# Fitting a minibinder to a Herbaspirillum YoeB toxin

The site on this target, a YoeB family toxin from a Herbaspirillum type II toxin-antitoxin system, posed a problem of mixed chemistry. Its strands and loops set exposed leucines among histidines, with acidic side chains close by. A binder had to cover the nonpolar surface without leaving polar groups buried and unpartnered.

Target sequence: MKLLLTPGAAEDLDFWQATDRPFAEKICRILRKLKHGQPLPGHQITQLPLNLHGLNAVRVSAEHRIVFERLRDDIIVHQCRFHI

Starting minibinder, 93 residues: SRRARRRRLLNQLGRLSAAALNYHIAKERPGELSPEELELLRREIGSRIEELKAGLSPENAAAVDAIFAFESIEDWSEVRRRRDALRERIAAA

Co-folded model of the target and the binder:
Amino acid sequence: MKLLLTPGAAEDLDFWQATDRPFAEKICRILRKLKHGQPLPGHQITQLPLNLHGLNAVRVSAEHRIVFERLRDDIIVHQCRFHI
Amino acid sequence: SRRARRRRLLNQLGRLSAAALNYHIAKERPGELSPEELELLRREIGSRIEELKAGLSPENAAAVDAIFAFESIEDWSEVRRRRDALRERIAAA
């Protein structure tokens, strides 16, 4: 199972690594748990509206989400900055 | 209040962006959605555009139209860049 970042998700993570390293580390811990099928206590996961592609959002904080999908055996992360 | 209105507009932008992302993925993966599902998604995007524009200045409303036109959504990196700029303007108001 692979976890793949779209170019947009990689840009978001670069933003956090440059501006708030503890928050970037928090995102990376969540991504590792997603990759390994581990529970995410304290992080609400919701399905996006009109969930035609199986898109989900992980709540990281009041203002920020991780948007991801499962495609076959892989996880594709689309965004890890801002509310959706 | 201004804070509540700003929060509502940013939430509306987020939901519009999510619908547009679904449309972008559908265009990258032809055949995953039926024509009926694709039409529902187009209608949702159109509806969310009008809802958001109702709360925006004419300049920002025009930006929403330009960013989330169906042909524009195919270039997702550009949508993201312009959406984030618009988000900053709404948050600053």
């Amino acid at each position: 199972m692979k976890l793949l970042l779209t170019p947009g998700a990689a840009e978001d993570l670069d933003f956090w690594q440059a501006t708030d390293r503890p928050f970037a580390e928090k995102i990376c811990r969540i991504l590792r748990k997603l990759k390994h099928g581990q529970p995410l206590p304290g992080h609400q996961i919701t399905q996006l509206p009109l969930n035609l592609h199986g898109l989900n959002a992980v709540r990281v904080s009041a203002e920020h989400r991780i948007v991801f999908e499962r495609l076959r055996d892989d996880i594709i992360v689309h965004q890890c900055r801002f509310h959706i | 209040s201004r804070r509540a209105r700003r929060r509502r507009l940013l939430n509306q932008l987020g939901r519009l962006s999510a619908a547009a992302l679904n449309y972008h993925i559908a265009k990258e993966r032809p055949g995953e959605l039926s024509p009926e599902e694709l039409e529902l998604l187009r209608r949702e995007i159109g509806s969310r555009i009008e809802e958001l524009k109702a709360g925006l200045s004419p300049e920002n409303a025009a930006a929403v139209d330009a960013i989330f036109a169906f042909e524009s959504i195919e270039d997702w990196s550009e949508v993201r860049r312009r959406r984030d700029a618009l988000r900053e303007r709404i948050a600053a108001a």

Every structure and outcome here came from computation, and none from an assay.

In the starting model, the binder's first helix lay against target Leu48, His53, Leu55 and His78. The following loop reached target Glu69, and the second helix covered target Leu50 and Leu52. The fifth helix met target Glu11, Asp12, Gln79 and Phe82. All mutations were in the binder, and each mutant was made from, and compared with, the best design so far.

## p.Asp84Glu

The modelled interface deteriorated with p.Asp84Glu. Asp84, in the binder's fifth helix, had rested against target Phe82. Glutamate kept that contact but brought its negative charge near target Glu63, so repulsion was a plausible cause. Contacts shifted elsewhere too, with binder Leu33 leaving target Leu52 and His53.

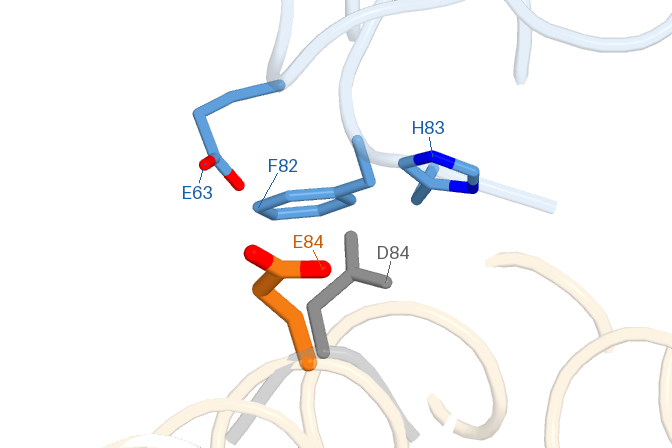
The p.Asp84Glu site with the old binder laid onto the new pose, showing the old side chain in gray, the new one in orange, and target Glu63, Phe82 and His83 in blue. Here and below, any dashes link polar atoms that lie close in one sampled model; a bond that most other predictions lack is treated as absent in the text.

## p.Arg29Lys

With p.Arg29Lys, the modelled interface worsened. Binder Arg29, in the loop after the first helix, had formed a salt bridge with target Glu69 while lying against target Leu71. Lysine preserved the bridge but lost the leucine contact, suggesting that arginine's reach and flat guanidinium group mattered along with its charge.

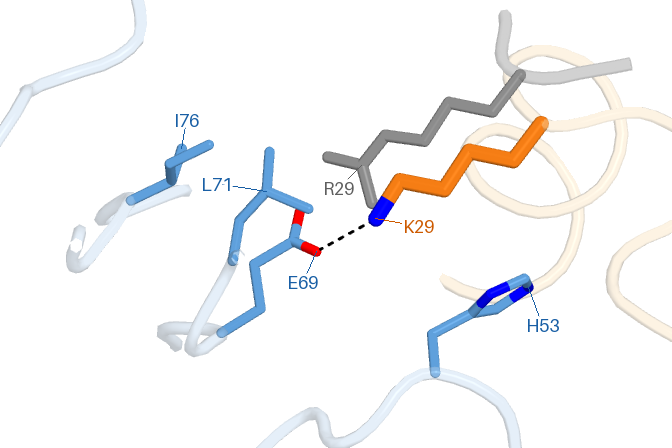
Mutation p.Arg29Lys beside target His53, Glu69, Leu71 and Ile76.

## p.Ile25Ala

Mutation p.Ile25Ala made the modelled interface deteriorate sharply. From the binder's first helix, Ile25 had nestled among target His53, Leu55 and His78. The mutant could not be placed reliably on the target, perhaps because a methyl group left too much of that space empty.

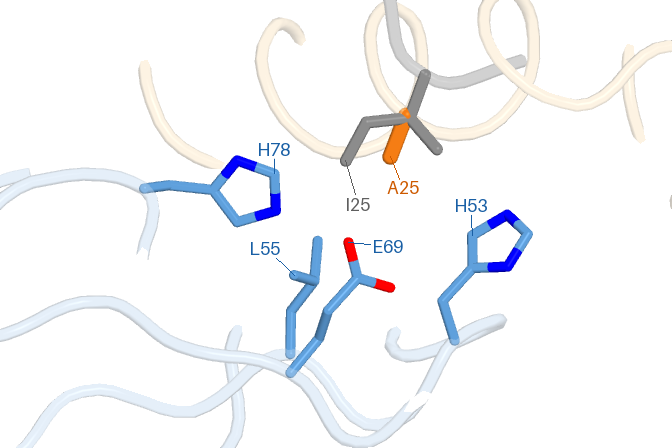
Mutation p.Ile25Ala with target His53, Leu55, Glu69 and His78.

## p.Arg29Tyr

A large deterioration of the modelled interface followed p.Arg29Tyr. No dependable binding arrangement emerged. Tyrosine can donate a hydrogen bond, but it lacks the positive charge that had paired this loop position with target Glu69, which probably contributed.

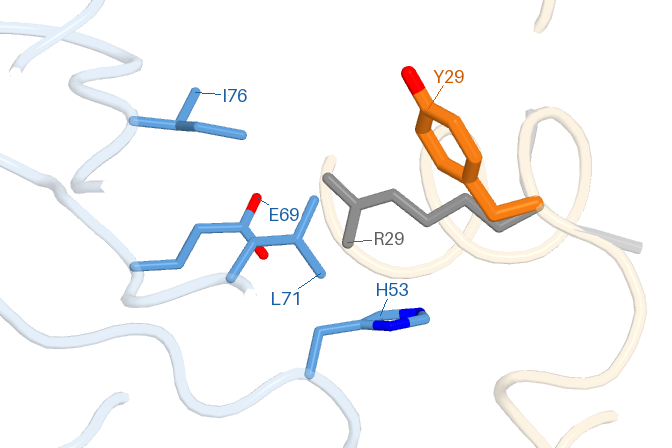
The p.Arg29Tyr mutant laid onto the earlier design's pose, near target His53, Glu69, Leu71 and Ile76.

## p.Arg29Phe

The p.Arg29Phe mutant had a far poorer modelled interface. Its position on the target was uncertain. A phenyl ring might suit target Leu71, but it offers target Glu69 no polar partner. The milder loss with lysine than with either aromatic residue pointed to a need for positive charge.

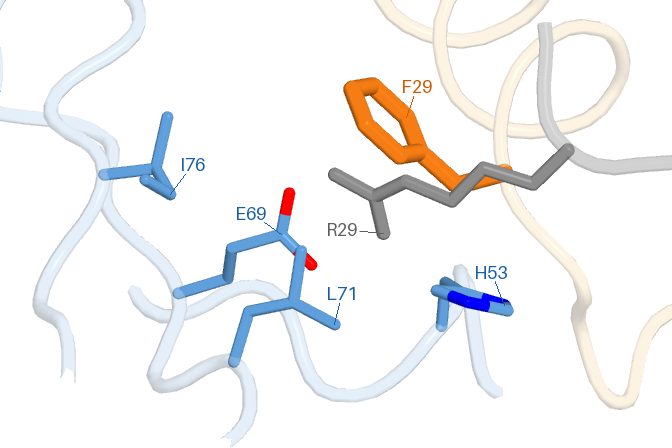
Mutation p.Arg29Phe with target His53, Glu69, Leu71 and Ile76.

## p.Ile25Met

After p.Ile25Met, the modelled interface deteriorated. Methionine still touched target His53, Leu55 and His78, but binder Asn22 lost its hydrogen bond to the backbone of target Leu50. New contacts elsewhere, with target His83 and Leu52, did not compensate. A flexible chain may have filled the space less precisely than branched isoleucine.

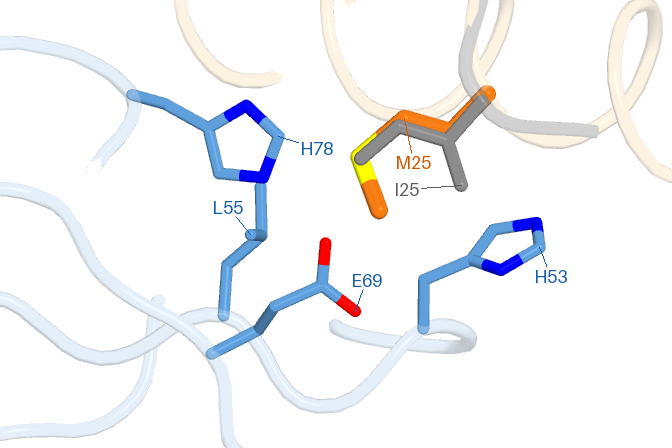
Mutation p.Ile25Met among target His53, Leu55, Glu69 and His78.

## p.Arg80Pro

The modelled interface deteriorated severely with p.Arg80Pro. Arg80, in the binder's fifth helix, had lain against target Gly8, hydrogen-bonded to its backbone, and formed salt bridges with target Glu11 and Asp12. The mutant gave no trustworthy complex. Proline could supply none of those polar interactions and may also have distorted the helix.

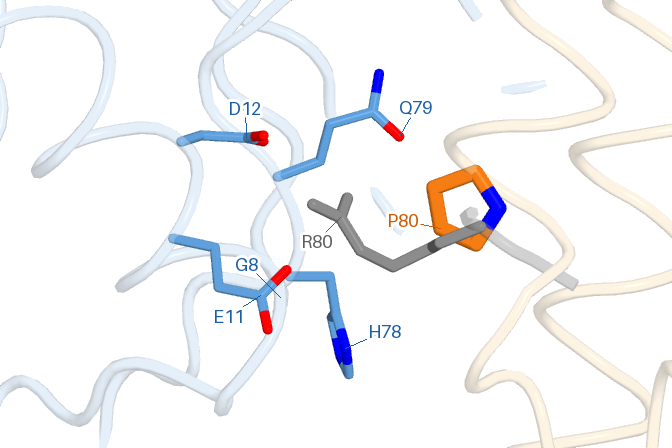
Mutation p.Arg80Pro near target Gly8, Glu11 and Asp12.

## p.Ala18Met

With p.Ala18Met, the modelled interface improved. Ala18, in the binder's first helix, had touched only target Leu48, whereas methionine also reached target Val67 and Ile84. The longer nonpolar chain apparently filled hydrophobic space that alanine had left open. Binder Glu37 also came into contact with target Leu52. This mutant became the best design so far, and Met18 was carried forward.

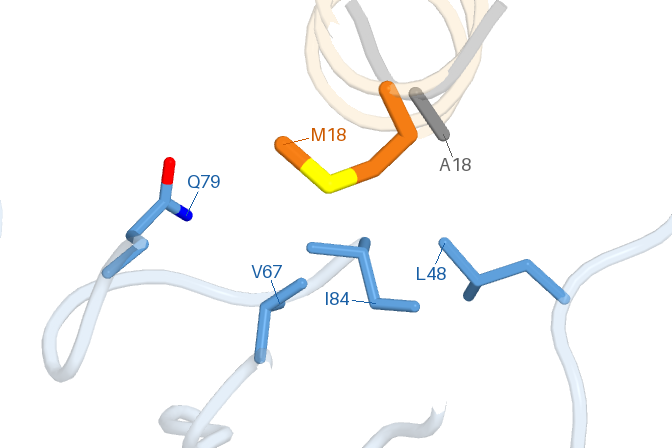
Mutation p.Ala18Met with target Leu48, Val67, Gln79 and Ile84.

## p.Glu37Arg

Adding p.Glu37Arg caused the modelled interface to deteriorate. Both side chains at this second-helix position lay against target Leu52, but in the mutant, binder Leu41 lost contact with target Leu50. Neither had a salt bridge, so the contacts left the role of the charge reversal unexplained.

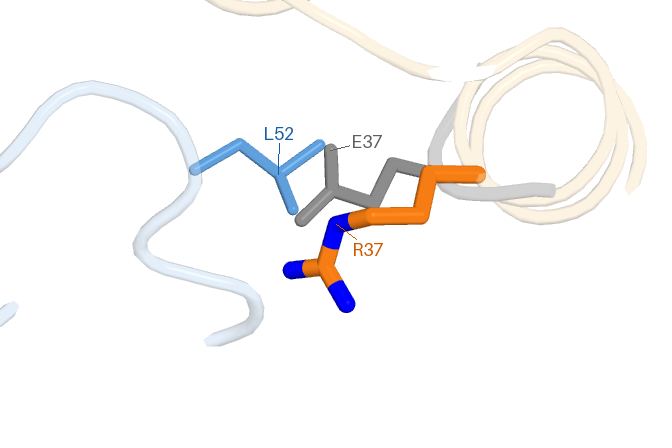
Mutation p.Glu37Arg beside target Leu52.

## p.Glu32Asn

Mutation p.Glu32Asn improved the modelled interface. Binder loop residue Glu32 had hydrogen-bonded to target His53 in the starting model, but only grazed it in the Met18 design. Asparagine restored a hydrogen bond, perhaps because its shorter, neutral amide sat better beside the imidazole ring. The best design so far now carried Met18 and Asn32.

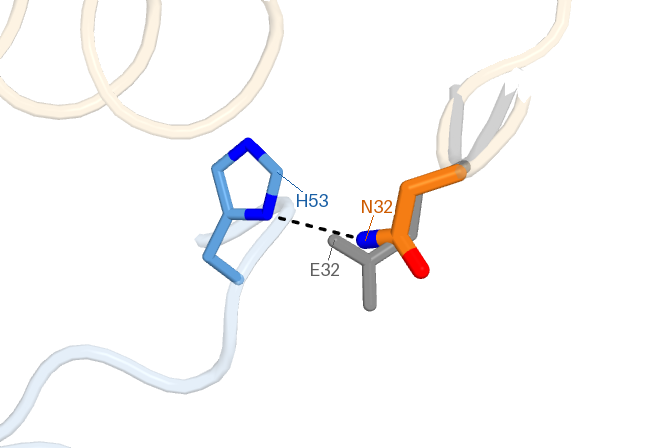
Mutation p.Glu32Asn beside target His53.

## p.Arg80Gly

The modelled interface became much worse with p.Arg80Gly. The side chain that had engaged target Gly8, Glu11 and Asp12 was gone, and the binder had no reliable placement. As with proline, lost charge pairing was a likely cause, although both residues also tend to destabilize helices, and the effects could not be separated.

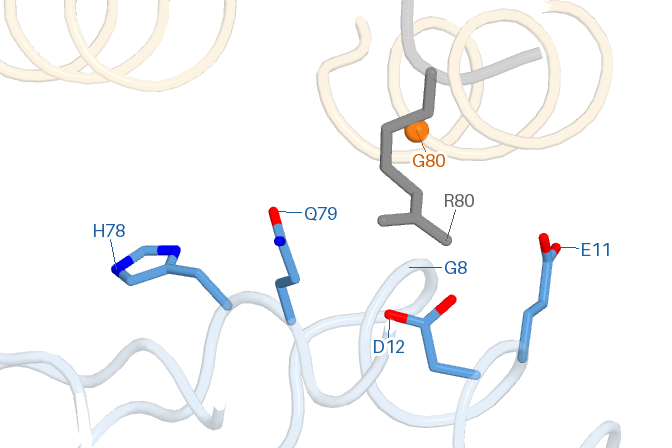
Mutation p.Arg80Gly near target Gly8, Glu11 and Asp12.

## p.Asn22Phe

Mutation p.Asn22Phe brought a steep deterioration in the modelled interface. Asn22, in the binder's first helix, had hydrogen-bonded to the backbone of target Leu50 and shared a backbone hydrogen bond with target His53. Phenylalanine lay against target Leu50, His53 and Leu55 without those bonds. Binder Ile25, Arg29 and Leu41 also lost contact with target His53, Leu71 and Leu52, respectively, as though the ring had wedged the surfaces apart.

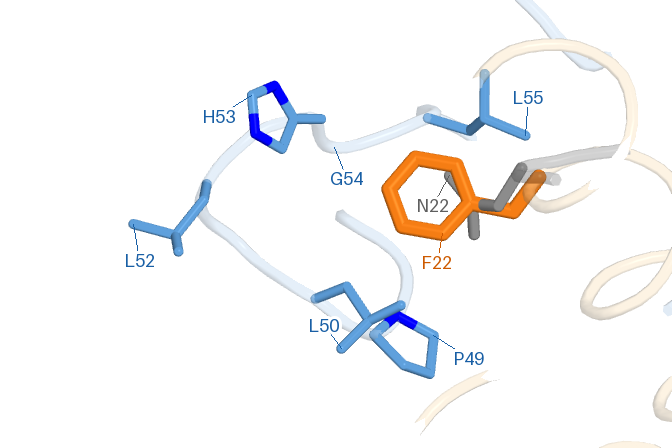
Mutation p.Asn22Phe with target Leu50, Leu52, His53 and Leu55.

## p.Arg15Ser

With p.Arg15Ser, the modelled interface deteriorated greatly. Arginine and serine alike, at this first-helix position, only brushed target Ile84. Binder Asn22 gained contact with target Leu55, while binder Leu41 lost target Leu52. These small shifts did not explain so large an effect.

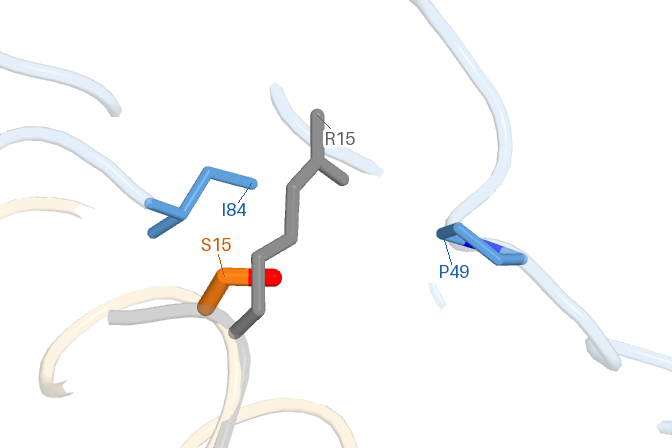
Mutation p.Arg15Ser near target Pro49 and Ile84.

## p.Asn22Thr

The p.Asn22Thr mutant had a poorer modelled interface. Threonine lacked asparagine's hydrogen bonds and scarcely reached target Leu50 and Leu55, while binder Leu33 and Leu41 came away from target Leu52. Together with the phenylalanine result, this suggested that asparagine held the target loop where neighboring binder residues could cover it.

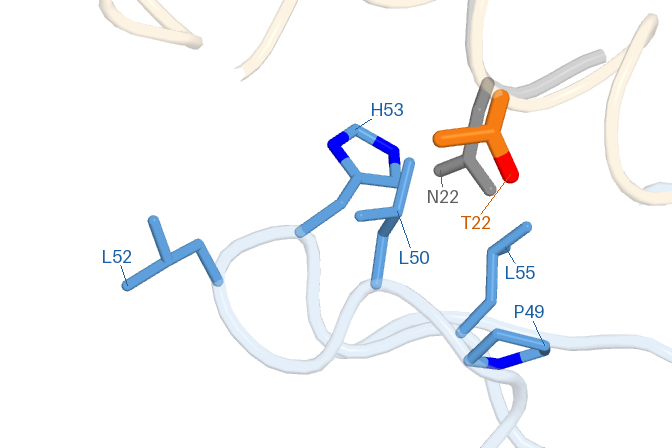
Mutation p.Asn22Thr with target Leu50, Leu52, His53 and Leu55.

## p.Leu41Phe

A marked deterioration of the modelled interface came with p.Leu41Phe. In the best design so far, Leu41 of the second helix touched target Leu52, and phenylalanine added target Leu50. However, binder Leu21 exchanged target Leu55 and His78 for Gln79, and binder Asn22 lost its backbone hydrogen bond with target His53 while gaining one to the backbone of target Pro49. The ring seemed to gain local contact by displacing the first helix.

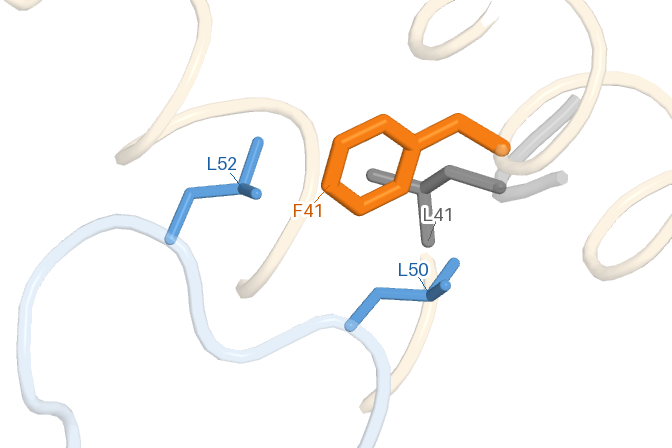
Mutation p.Leu41Phe beside target Leu50 and Leu52, with the old binder laid onto the new pose.

## p.Leu21Thr

The modelled interface deteriorated drastically after p.Leu21Thr. Leu21, in the binder's first helix, had covered target Leu55 and His78, and the mutant yielded no convincing complex. Threonine, being shorter, partly polar and less suited to helices, probably could not maintain that packing.

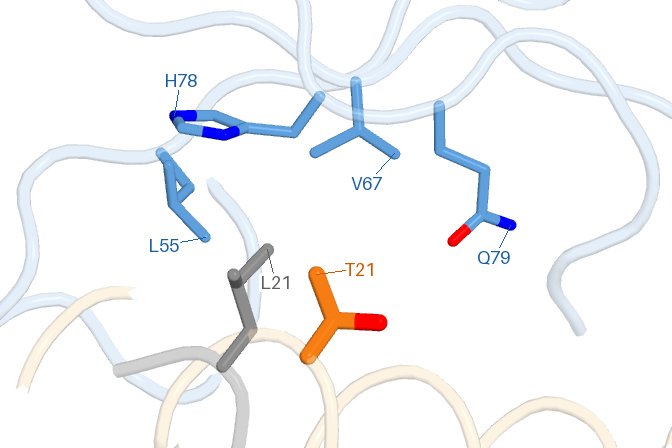
Mutation p.Leu21Thr with target Leu55, Val67, His78 and Gln79.

## p.Ile25Gln

Mutation p.Ile25Gln left the modelled interface far worse. The binder's placement was too uncertain to assign contacts. A polar amide presumably suited the space between target His53, Leu55 and His78 poorly. Methionine had cost less than alanine or glutamine, consistent with a need for both bulk and nonpolar character.

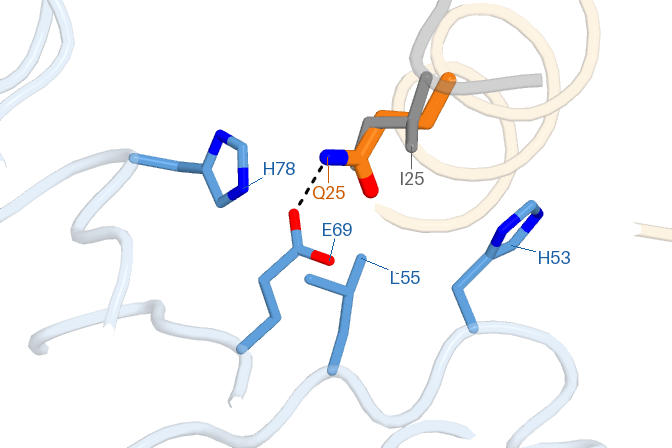
Mutation p.Ile25Gln among target His53, Leu55, Glu69 and His78.

## p.Arg15His

With p.Arg15His, the modelled interface deteriorated. Histidine, like arginine, made only glancing contact with target Ile84, and nothing changed in the other contacts. Arginine's charge or helix preference might underlie its advantage over histidine and serine, but the contacts gave no explanation.

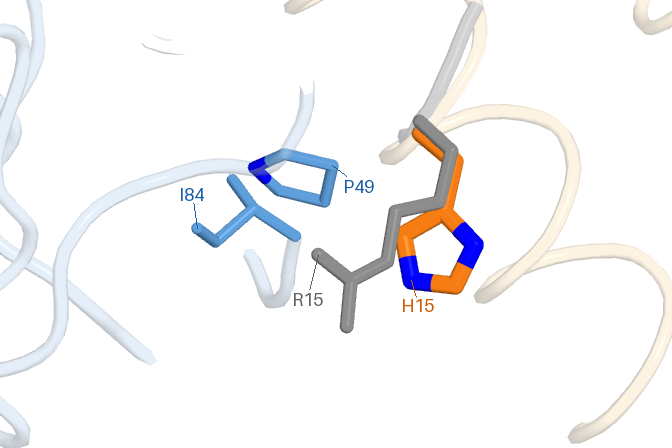
Mutation p.Arg15His near target Pro49 and Ile84.

## The design with p.Ala18Met and p.Glu32Asn

The best design overall carried p.Ala18Met and p.Glu32Asn. Its modelled interface improved on that of the starting design and was predicted with confidence.

Final sequence: SRRARRRRLLNQLGRLSMAALNYHIAKERPGNLSPEELELLRREIGSRIEELKAGLSPENAAAVDAIFAFESIEDWSEVRRRRDALRERIAAA

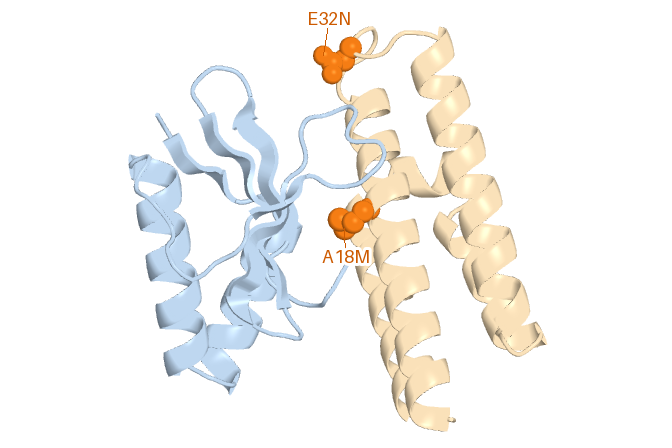
The whole final complex, with the target pale blue, the binder pale orange, and the side chains from p.Ala18Met and p.Glu32Asn as orange spheres.

## What this target wants from a binder

The predictions favored a nonpolar face on the binder's first helix: Met18 reaching target Leu48, Val67 and Ile84, with Leu21 and Ile25 covering target Leu55 and His78. Along the target loop from Leu50 to His53, they favored small hydrogen-bonding amides at binder positions 22 and 32, and leucine at 41. Arginine was preferred opposite the acidic patches, with binder Arg29 meeting target Glu69 and binder Arg80 meeting target Glu11 and Asp12. Binder Arg15 and Glu37 also outperformed their replacements, for less evident reasons.

In the binder, the predictions argued against small or polar residues at 21 and 25, aromatic rings at 22, 29 and 41, glycine or proline at 80, and a longer acid at 84, near target Glu63. Even similar side chains fell short at 25 and 29. Added bulk was favored where it reached uncovered hydrophobic surface and left the neighboring hydrogen bonds intact.